# Substitutions in a minibinder against a DUF1870 family protein

The target was a DUF1870 family protein from Alphaproteobacteria.

Target sequence: MTPAEFRVLREGLGLAERDVSMLTLATETQIKMWERGSEPVPEREGGLVADLDREVERRLAEALVRAVSREEITLKLFKNAMDFKKAGPDMSPIPPMLAYRCHCALVGRLARALRRDGKTVDIVYS

Starting binder sequence: MSFEEVYDKYRDYVHGSKDPKLKERLYEIERSGAIWDLAVKAETGSDEEFAEAIKEAAKKYPELKEFFKQYLPEFVS

In silico complex, binder last:
Amino acid sequence: MTPAEFRVLREGLGLAERDVSMLTLATETQIKMWERGSEPVPEREGGLVADLDREVERRLAEALVRAVSREEITLKLFKNAMDFKKAGPDMSPIPPMLAYRCHCALVGRLARALRRDGKTVDIVYS
Amino acid sequence: MSFEEVYDKYRDYVHGSKDPKLKERLYEIERSGAIWDLAVKAETGSDEEFAEAIKEAAKKYPELKEFFKQYLPEFVS
């Protein structure tokens, strides 16, 4: 995994460097060094971020299947992590402290994919 | 105690471990959200509430007992 690929994965999941630091137990300084190319991205830590992206993509594919016959879709977004923790869907095996960010990324990806398919999509708060 | 202090101490403990089995288990415990919950309690709770959260975490995850003794001894009763 290249430094640029690592940064693209992190940003595409809506994760700050602090979030990746929690996921990997690397320091924020180490994350910065990997992304700017001062050190290679370690295989294990890069794999953890890639696995997270793969899980979001798996959930996206399932949601697209469920929406295939609908022309108008309303997607719900939780306003904050606390509301998501209280009433949001189970995001296992995504780590709980990253679940809200991954929920937001999933909703964004799903809306873009459905709109690209010509569907009318509204995003509203839950 | 602060959110960042809890994570700094945990990171140091995990990276200092020479036991690969324990190290992998400590990663699993962190990914479960248990350390994040402690860090939140450290930031937002009283010292008494944090000590109680440590007691409960040690009960659920016995592997954390040594971490608490070594890095947070003032909260272990």

All structures and outcomes described here were computed, and none was measured in an experiment.

## Trial 1: serine 32 to valine

Changing binder serine 32 to valine was predicted to impair binding severely relative to the starting design, the first reference. Ser32, in helix 2, had only grazed target Pro96. The variant could not be placed reliably, so crowding by the branched side chain remained a conjecture.

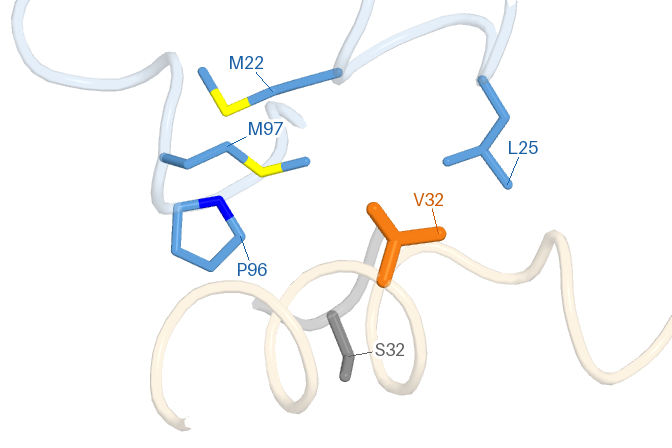
Serine 32 (gray) to valine (orange), overlaid on the reference pose, with target Met22, Leu25, Pro96 and Met97 in blue. Each close-up shows one of several predicted models, with close polar atoms joined by dashes; a bond that most other predictions lack is treated as absent in the text.

## Trial 2: glutamate 30 to histidine

Substituting histidine for glutamate 30 impaired predicted binding. Glu30, in helix 2, had rested against target Leu25. His30 kept that contact, reached target Met97 and hydrogen-bonded to the Met22 backbone, while binder Arg31 met target Pro95. These added contacts did not explain the decline.

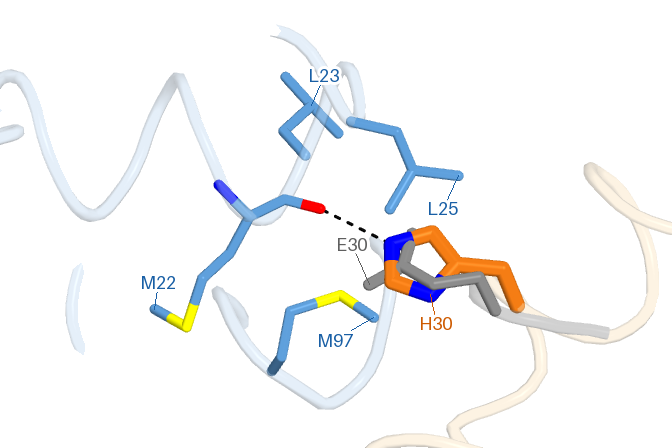
Glutamate 30 to histidine, with target Met22, Leu23, Leu25 and Met97.

## Trial 3: glycine 33 to valine

Predicted binding fell sharply when glycine 33 was changed to valine. This loop residue had made only glancing contact with target Pro96, and the variant gave no dependable binding geometry. The loop may need glycine's small size or unusual backbone angles.

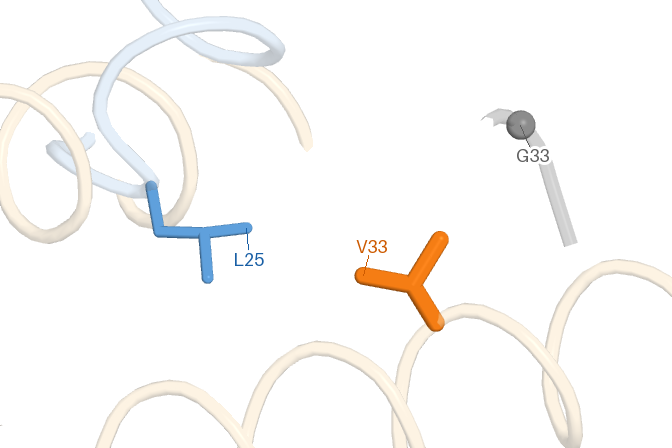
Glycine 33 to valine, overlaid on the reference pose, with target Leu25.

## Trial 4: glutamate 30 to arginine

The substitution of glutamate 30 to arginine was predicted to impair binding greatly. Whereas Glu30 had lain against target Leu25, the arginine variant's placement was uncertain. A long, positive side chain may have fitted poorly there.

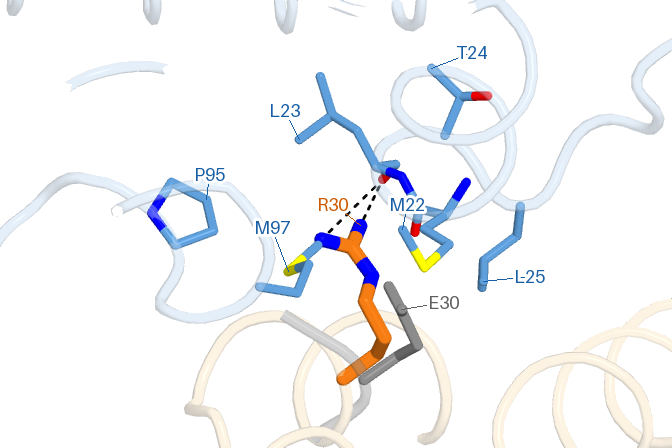
Glutamate 30 to arginine, with target Met22 through Leu25, Pro95 and Met97.

## Trial 5: arginine 11 to asparagine

Changing arginine 11 to asparagine strongly impaired modelled binding. From helix 1, Arg11 had packed against target Leu25 and hydrogen-bonded to its backbone and to Ser21. No trustworthy complex emerged for Asn11, which was probably too short to span these partners.

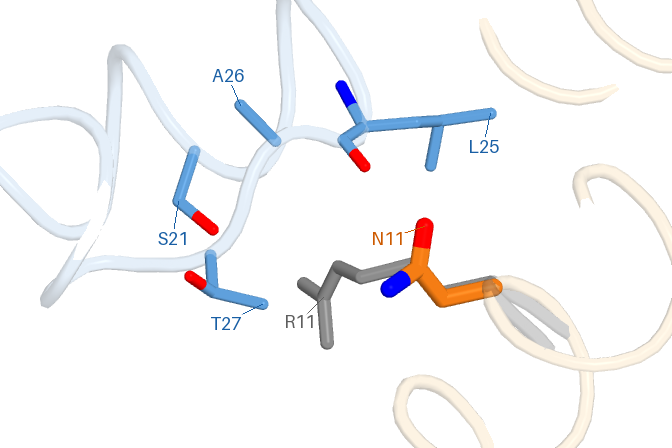
Arginine 11 to asparagine, overlaid on the reference pose, with target Ser21, Leu25, Ala26 and Thr27.

## Trial 6: glutamate 30 to valine

Changing glutamate 30 to valine was predicted to improve binding greatly, and the variant became the reference. Val30 retained the contact with target Leu25, and binder Arg31 gained one with target Leu23. The benefit plausibly came from removing a charge that was costly to bury beside nonpolar side chains.

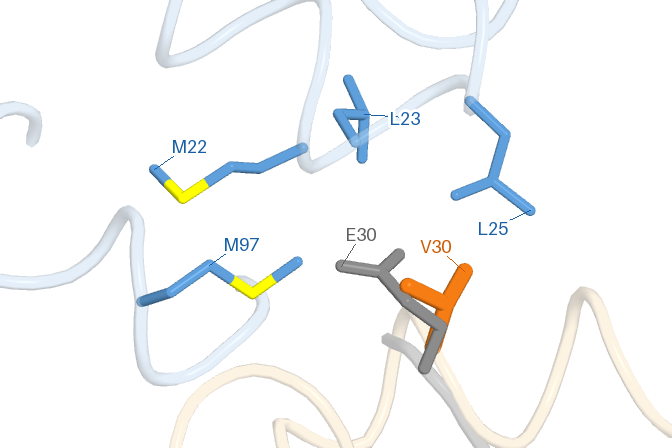
Glutamate 30 to valine, with target Met22, Leu23, Leu25 and Met97.

## Trial 7: arginine 31 to lysine

With arginine 31 changed to lysine, predicted binding was essentially unaltered, and the reference stood. Arg31, in helix 2, had contacted target Leu23 and Leu48 but lay near the like-charged Arg44. Lys31 merely brushed target Leu48, Pro95 and Pro96, so reduced repulsion may have offset lost packing.

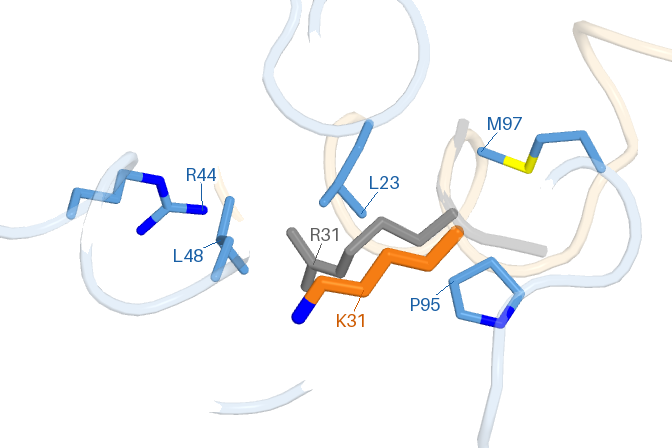
Arginine 31 to lysine, with target Leu23, Arg44, Leu48, Pro95 and Met97.

## Trial 8: arginine 11 to methionine

Methionine in place of arginine 11 was predicted to impair binding severely. Met11 still touched target Leu25 but lacked arginine's hydrogen bonds to Ser21 and the Leu25 backbone, and its contact with Thr27. Elsewhere, binder Glu4 gained packing against target Arg18, and binder Trp36 lost target Pro96. A long nonpolar chain apparently could not replace arginine's hydrogen-bond donors.

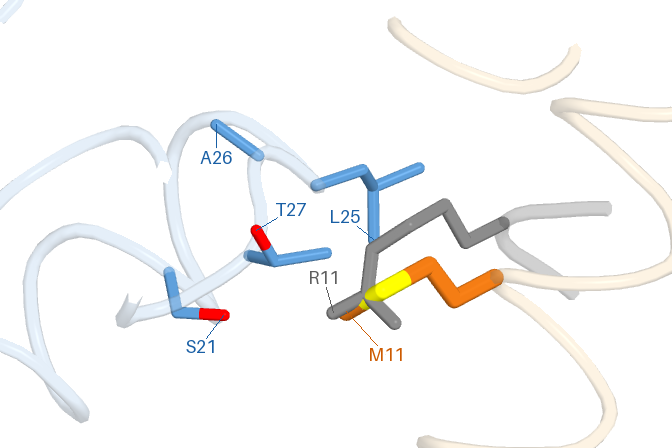
Arginine 11 to methionine, with target Ser21, Leu25, Ala26 and Thr27.

## Trial 9: tyrosine 7 to phenylalanine

The change of tyrosine 7 to phenylalanine caused a large loss of predicted binding. Tyr7, in helix 1, had bridged target Met22 and Leu25, whereas Phe7 reached only Met22. Binder Trp36 also exchanged target Pro96 for Met22. The hydroxyl may have helped seat the ring, although no hydrogen bond to the target was evident.

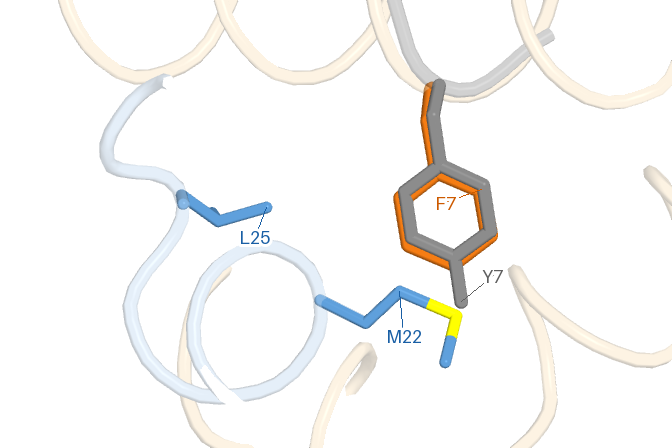
Tyrosine 7 to phenylalanine, with target Met22 and Leu25.

## Trial 10: arginine 11 to lysine

Changing arginine 11 to lysine greatly impaired computed binding. Lys11 preserved the hydrogen bond to target Ser21 and the packing against Leu25, but lost the Leu25 backbone bond and the Thr27 contact. Together with the asparagine and methionine variants, this suggested a need for arginine's broad guanidinium group, which can donate several hydrogen bonds at once.

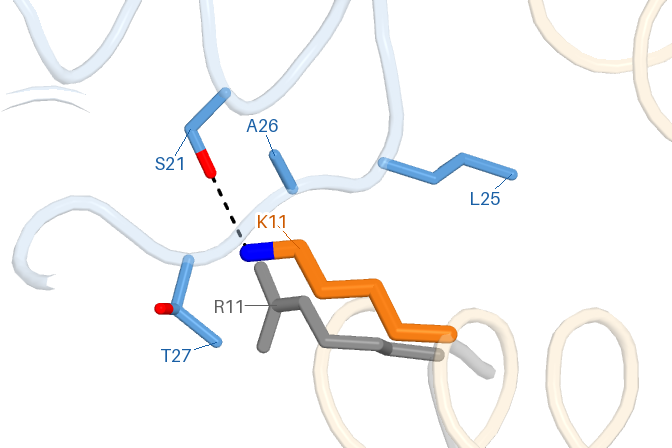
Arginine 11 to lysine, with target Ser21, Leu25, Ala26 and Thr27.

## Trial 11: valine 30 to asparagine

The substitution of valine 30 to asparagine was predicted to improve binding and was carried forward. Like valine, Asn30 lay against target Leu25, but it also hydrogen-bonded to the Met22 and Leu23 backbones. Binder Arg11 gained packing and a backbone hydrogen bond with target Ala26, while binder Arg31 left target Leu23 and Arg44 for Pro95. A compact, neutral amide seemingly satisfied the target backbone without the charge of glutamate or arginine, or the bulk of histidine.

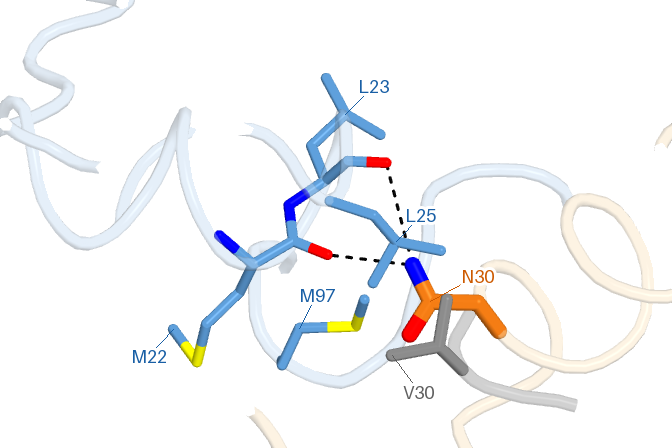
Valine 30 to asparagine, with target Met22, Leu23, Leu25 and Met97.

## Trial 12: tryptophan 36 to leucine

Replacing tryptophan 36 with leucine was predicted to impair binding sharply. Trp36, in helix 3, had covered target Pro96 and Met97, but Leu36 reached only Met97. The wide indole ring was probably needed to span this nonpolar loop.

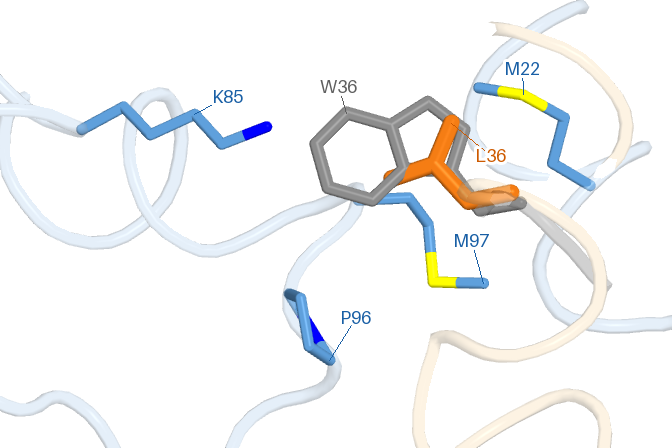
Tryptophan 36 to leucine, with target Met22, Lys85, Pro96 and Met97.

## Trial 13: glutamate 4 to aspartate

Shortening glutamate 4 to aspartate made little difference to predicted binding and was not adopted. Both acids formed a salt bridge from helix 1 to target Arg18, whose flexible side chain presumably accommodated either length.

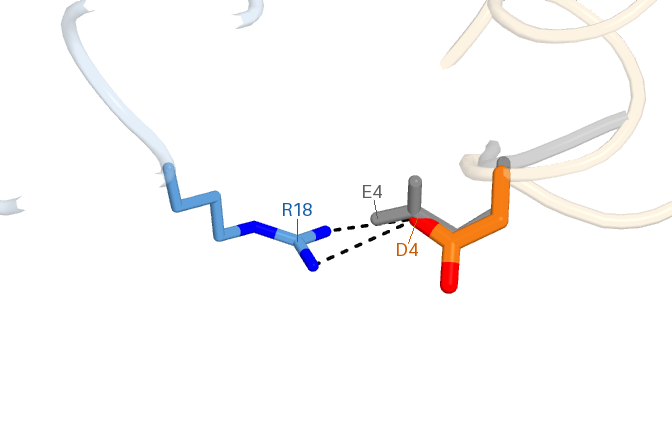
Glutamate 4 to aspartate, with target Arg18.

## Trial 14: arginine 31 to leucine

When arginine 31 was changed to leucine, predicted binding improved, giving a new reference. Leu31 kept the contact with target Leu48 but not Pro95, and binder Asp37 regained a salt bridge to target Lys85 that had been present in the starting design. Leucine likely matched the nonpolar surface at Leu48 better than either arginine or lysine.

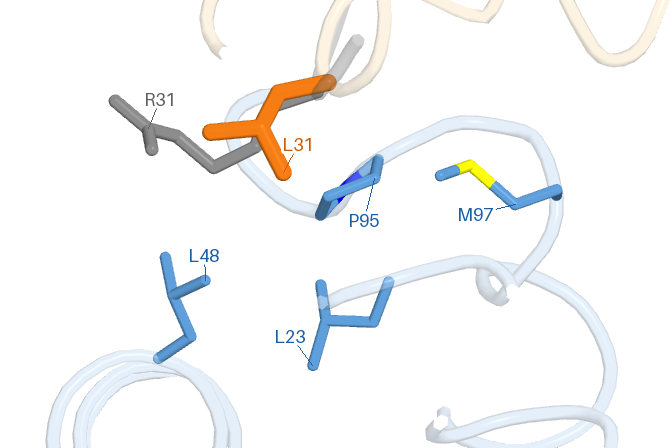
Arginine 31 to leucine, with target Leu23, Leu48, Pro95 and Met97.

## Trial 15: asparagine 30 to leucine

Changing asparagine 30 to leucine was predicted to impair binding. Leu30 still touched target Leu25 but could not hydrogen-bond to the Met22 and Leu23 backbones. Binder Arg11 lost its hold on target Ala26, binder His15 traded its backbone bond with target Leu25 for packing, and binder Leu31 met target Pro95. The extra packing apparently did not repay the missing hydrogen bonds.

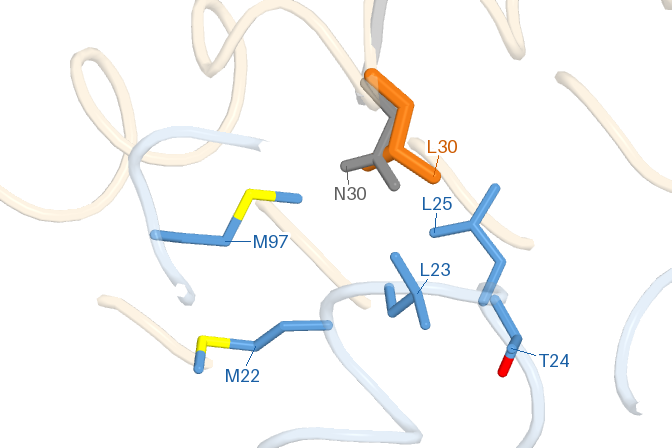
Asparagine 30 to leucine, with target Met22 through Leu25 and Met97.

## Trial 16: tyrosine 13 to phenylalanine

Phenylalanine in place of tyrosine 13 left predicted binding about the same, and tyrosine was kept. Neither residue at this helix 1 position contacted the target consistently, which may explain why the hydroxyl mattered less than at position 7.

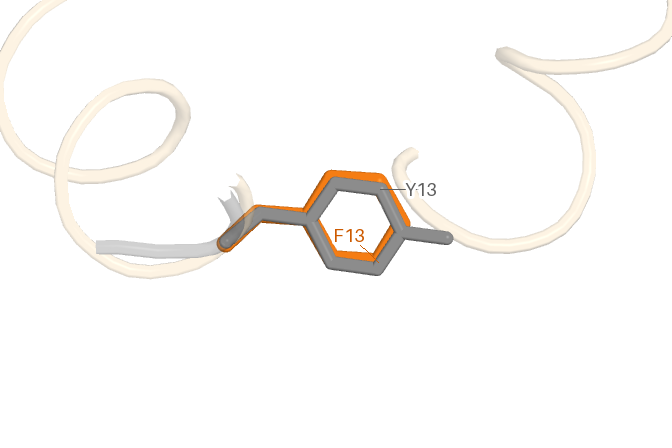
Tyrosine 13 to phenylalanine, with no target residue near enough to be drawn.

## Trial 17: glutamate 4 to glutamine

The change of glutamate 4 to glutamine was predicted to be roughly neutral for binding and was not retained. The salt bridge to target Arg18 gave way to a marginal contact, and binder Arg11 lost its backbone bond to target Ala26. Neither interaction therefore appeared essential.

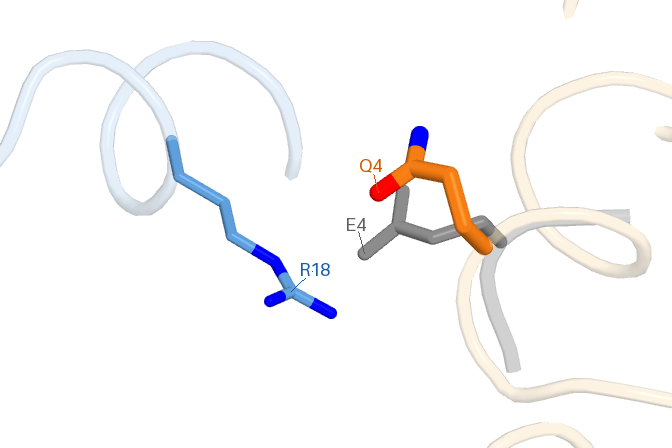
Glutamate 4 to glutamine, with target Arg18.

## Final design: glutamate 30 to asparagine and arginine 31 to leucine

The best design came from trial 14. It had a confidently modelled interface and was predicted to bind far better than the starting design.

Final binder sequence: MSFEEVYDKYRDYVHGSKDPKLKERLYEINLSGAIWDLAVKAETGSDEEFAEAIKEAAKKYPELKEFFKQYLPEFVS

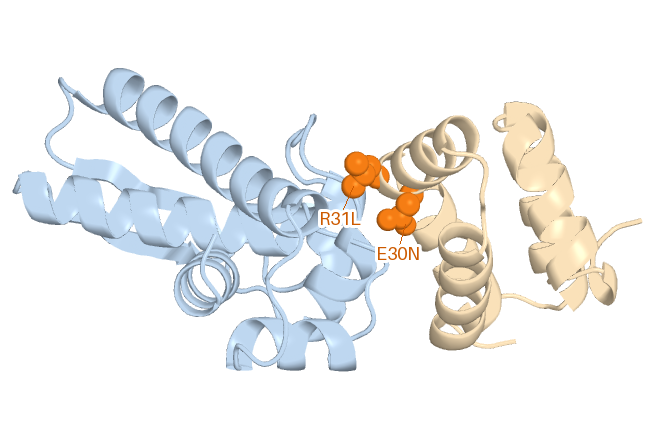
The final complex, with the target in pale blue, the binder in pale orange, and the substituted Asn30 and Leu31 side chains as orange spheres.

The predictions favored a binder that surrounded target Leu25 and hydrogen-bonded to the nearby backbone. Binder Tyr7, Tyr10, Arg11, Val14, Tyr27 and Asn30 packed around that leucine, and His15 bonded to its backbone, although positions 10, 14, 15 and 27 were not varied. The preferred side chains were arginine at 11 for multiple hydrogen bonds, tyrosine at 7, a small neutral amide at 30, nonpolar leucine at 31 against target Leu48, and tryptophan at 36 over target Pro96 and Met97.

Binder positions 4 and 13 tolerated the conservative substitutions tried. The predictions disfavored charged or bulky residues at 30, valine at 32 or 33, a smaller side chain at 36, and even close analogues of Tyr7 and Arg11.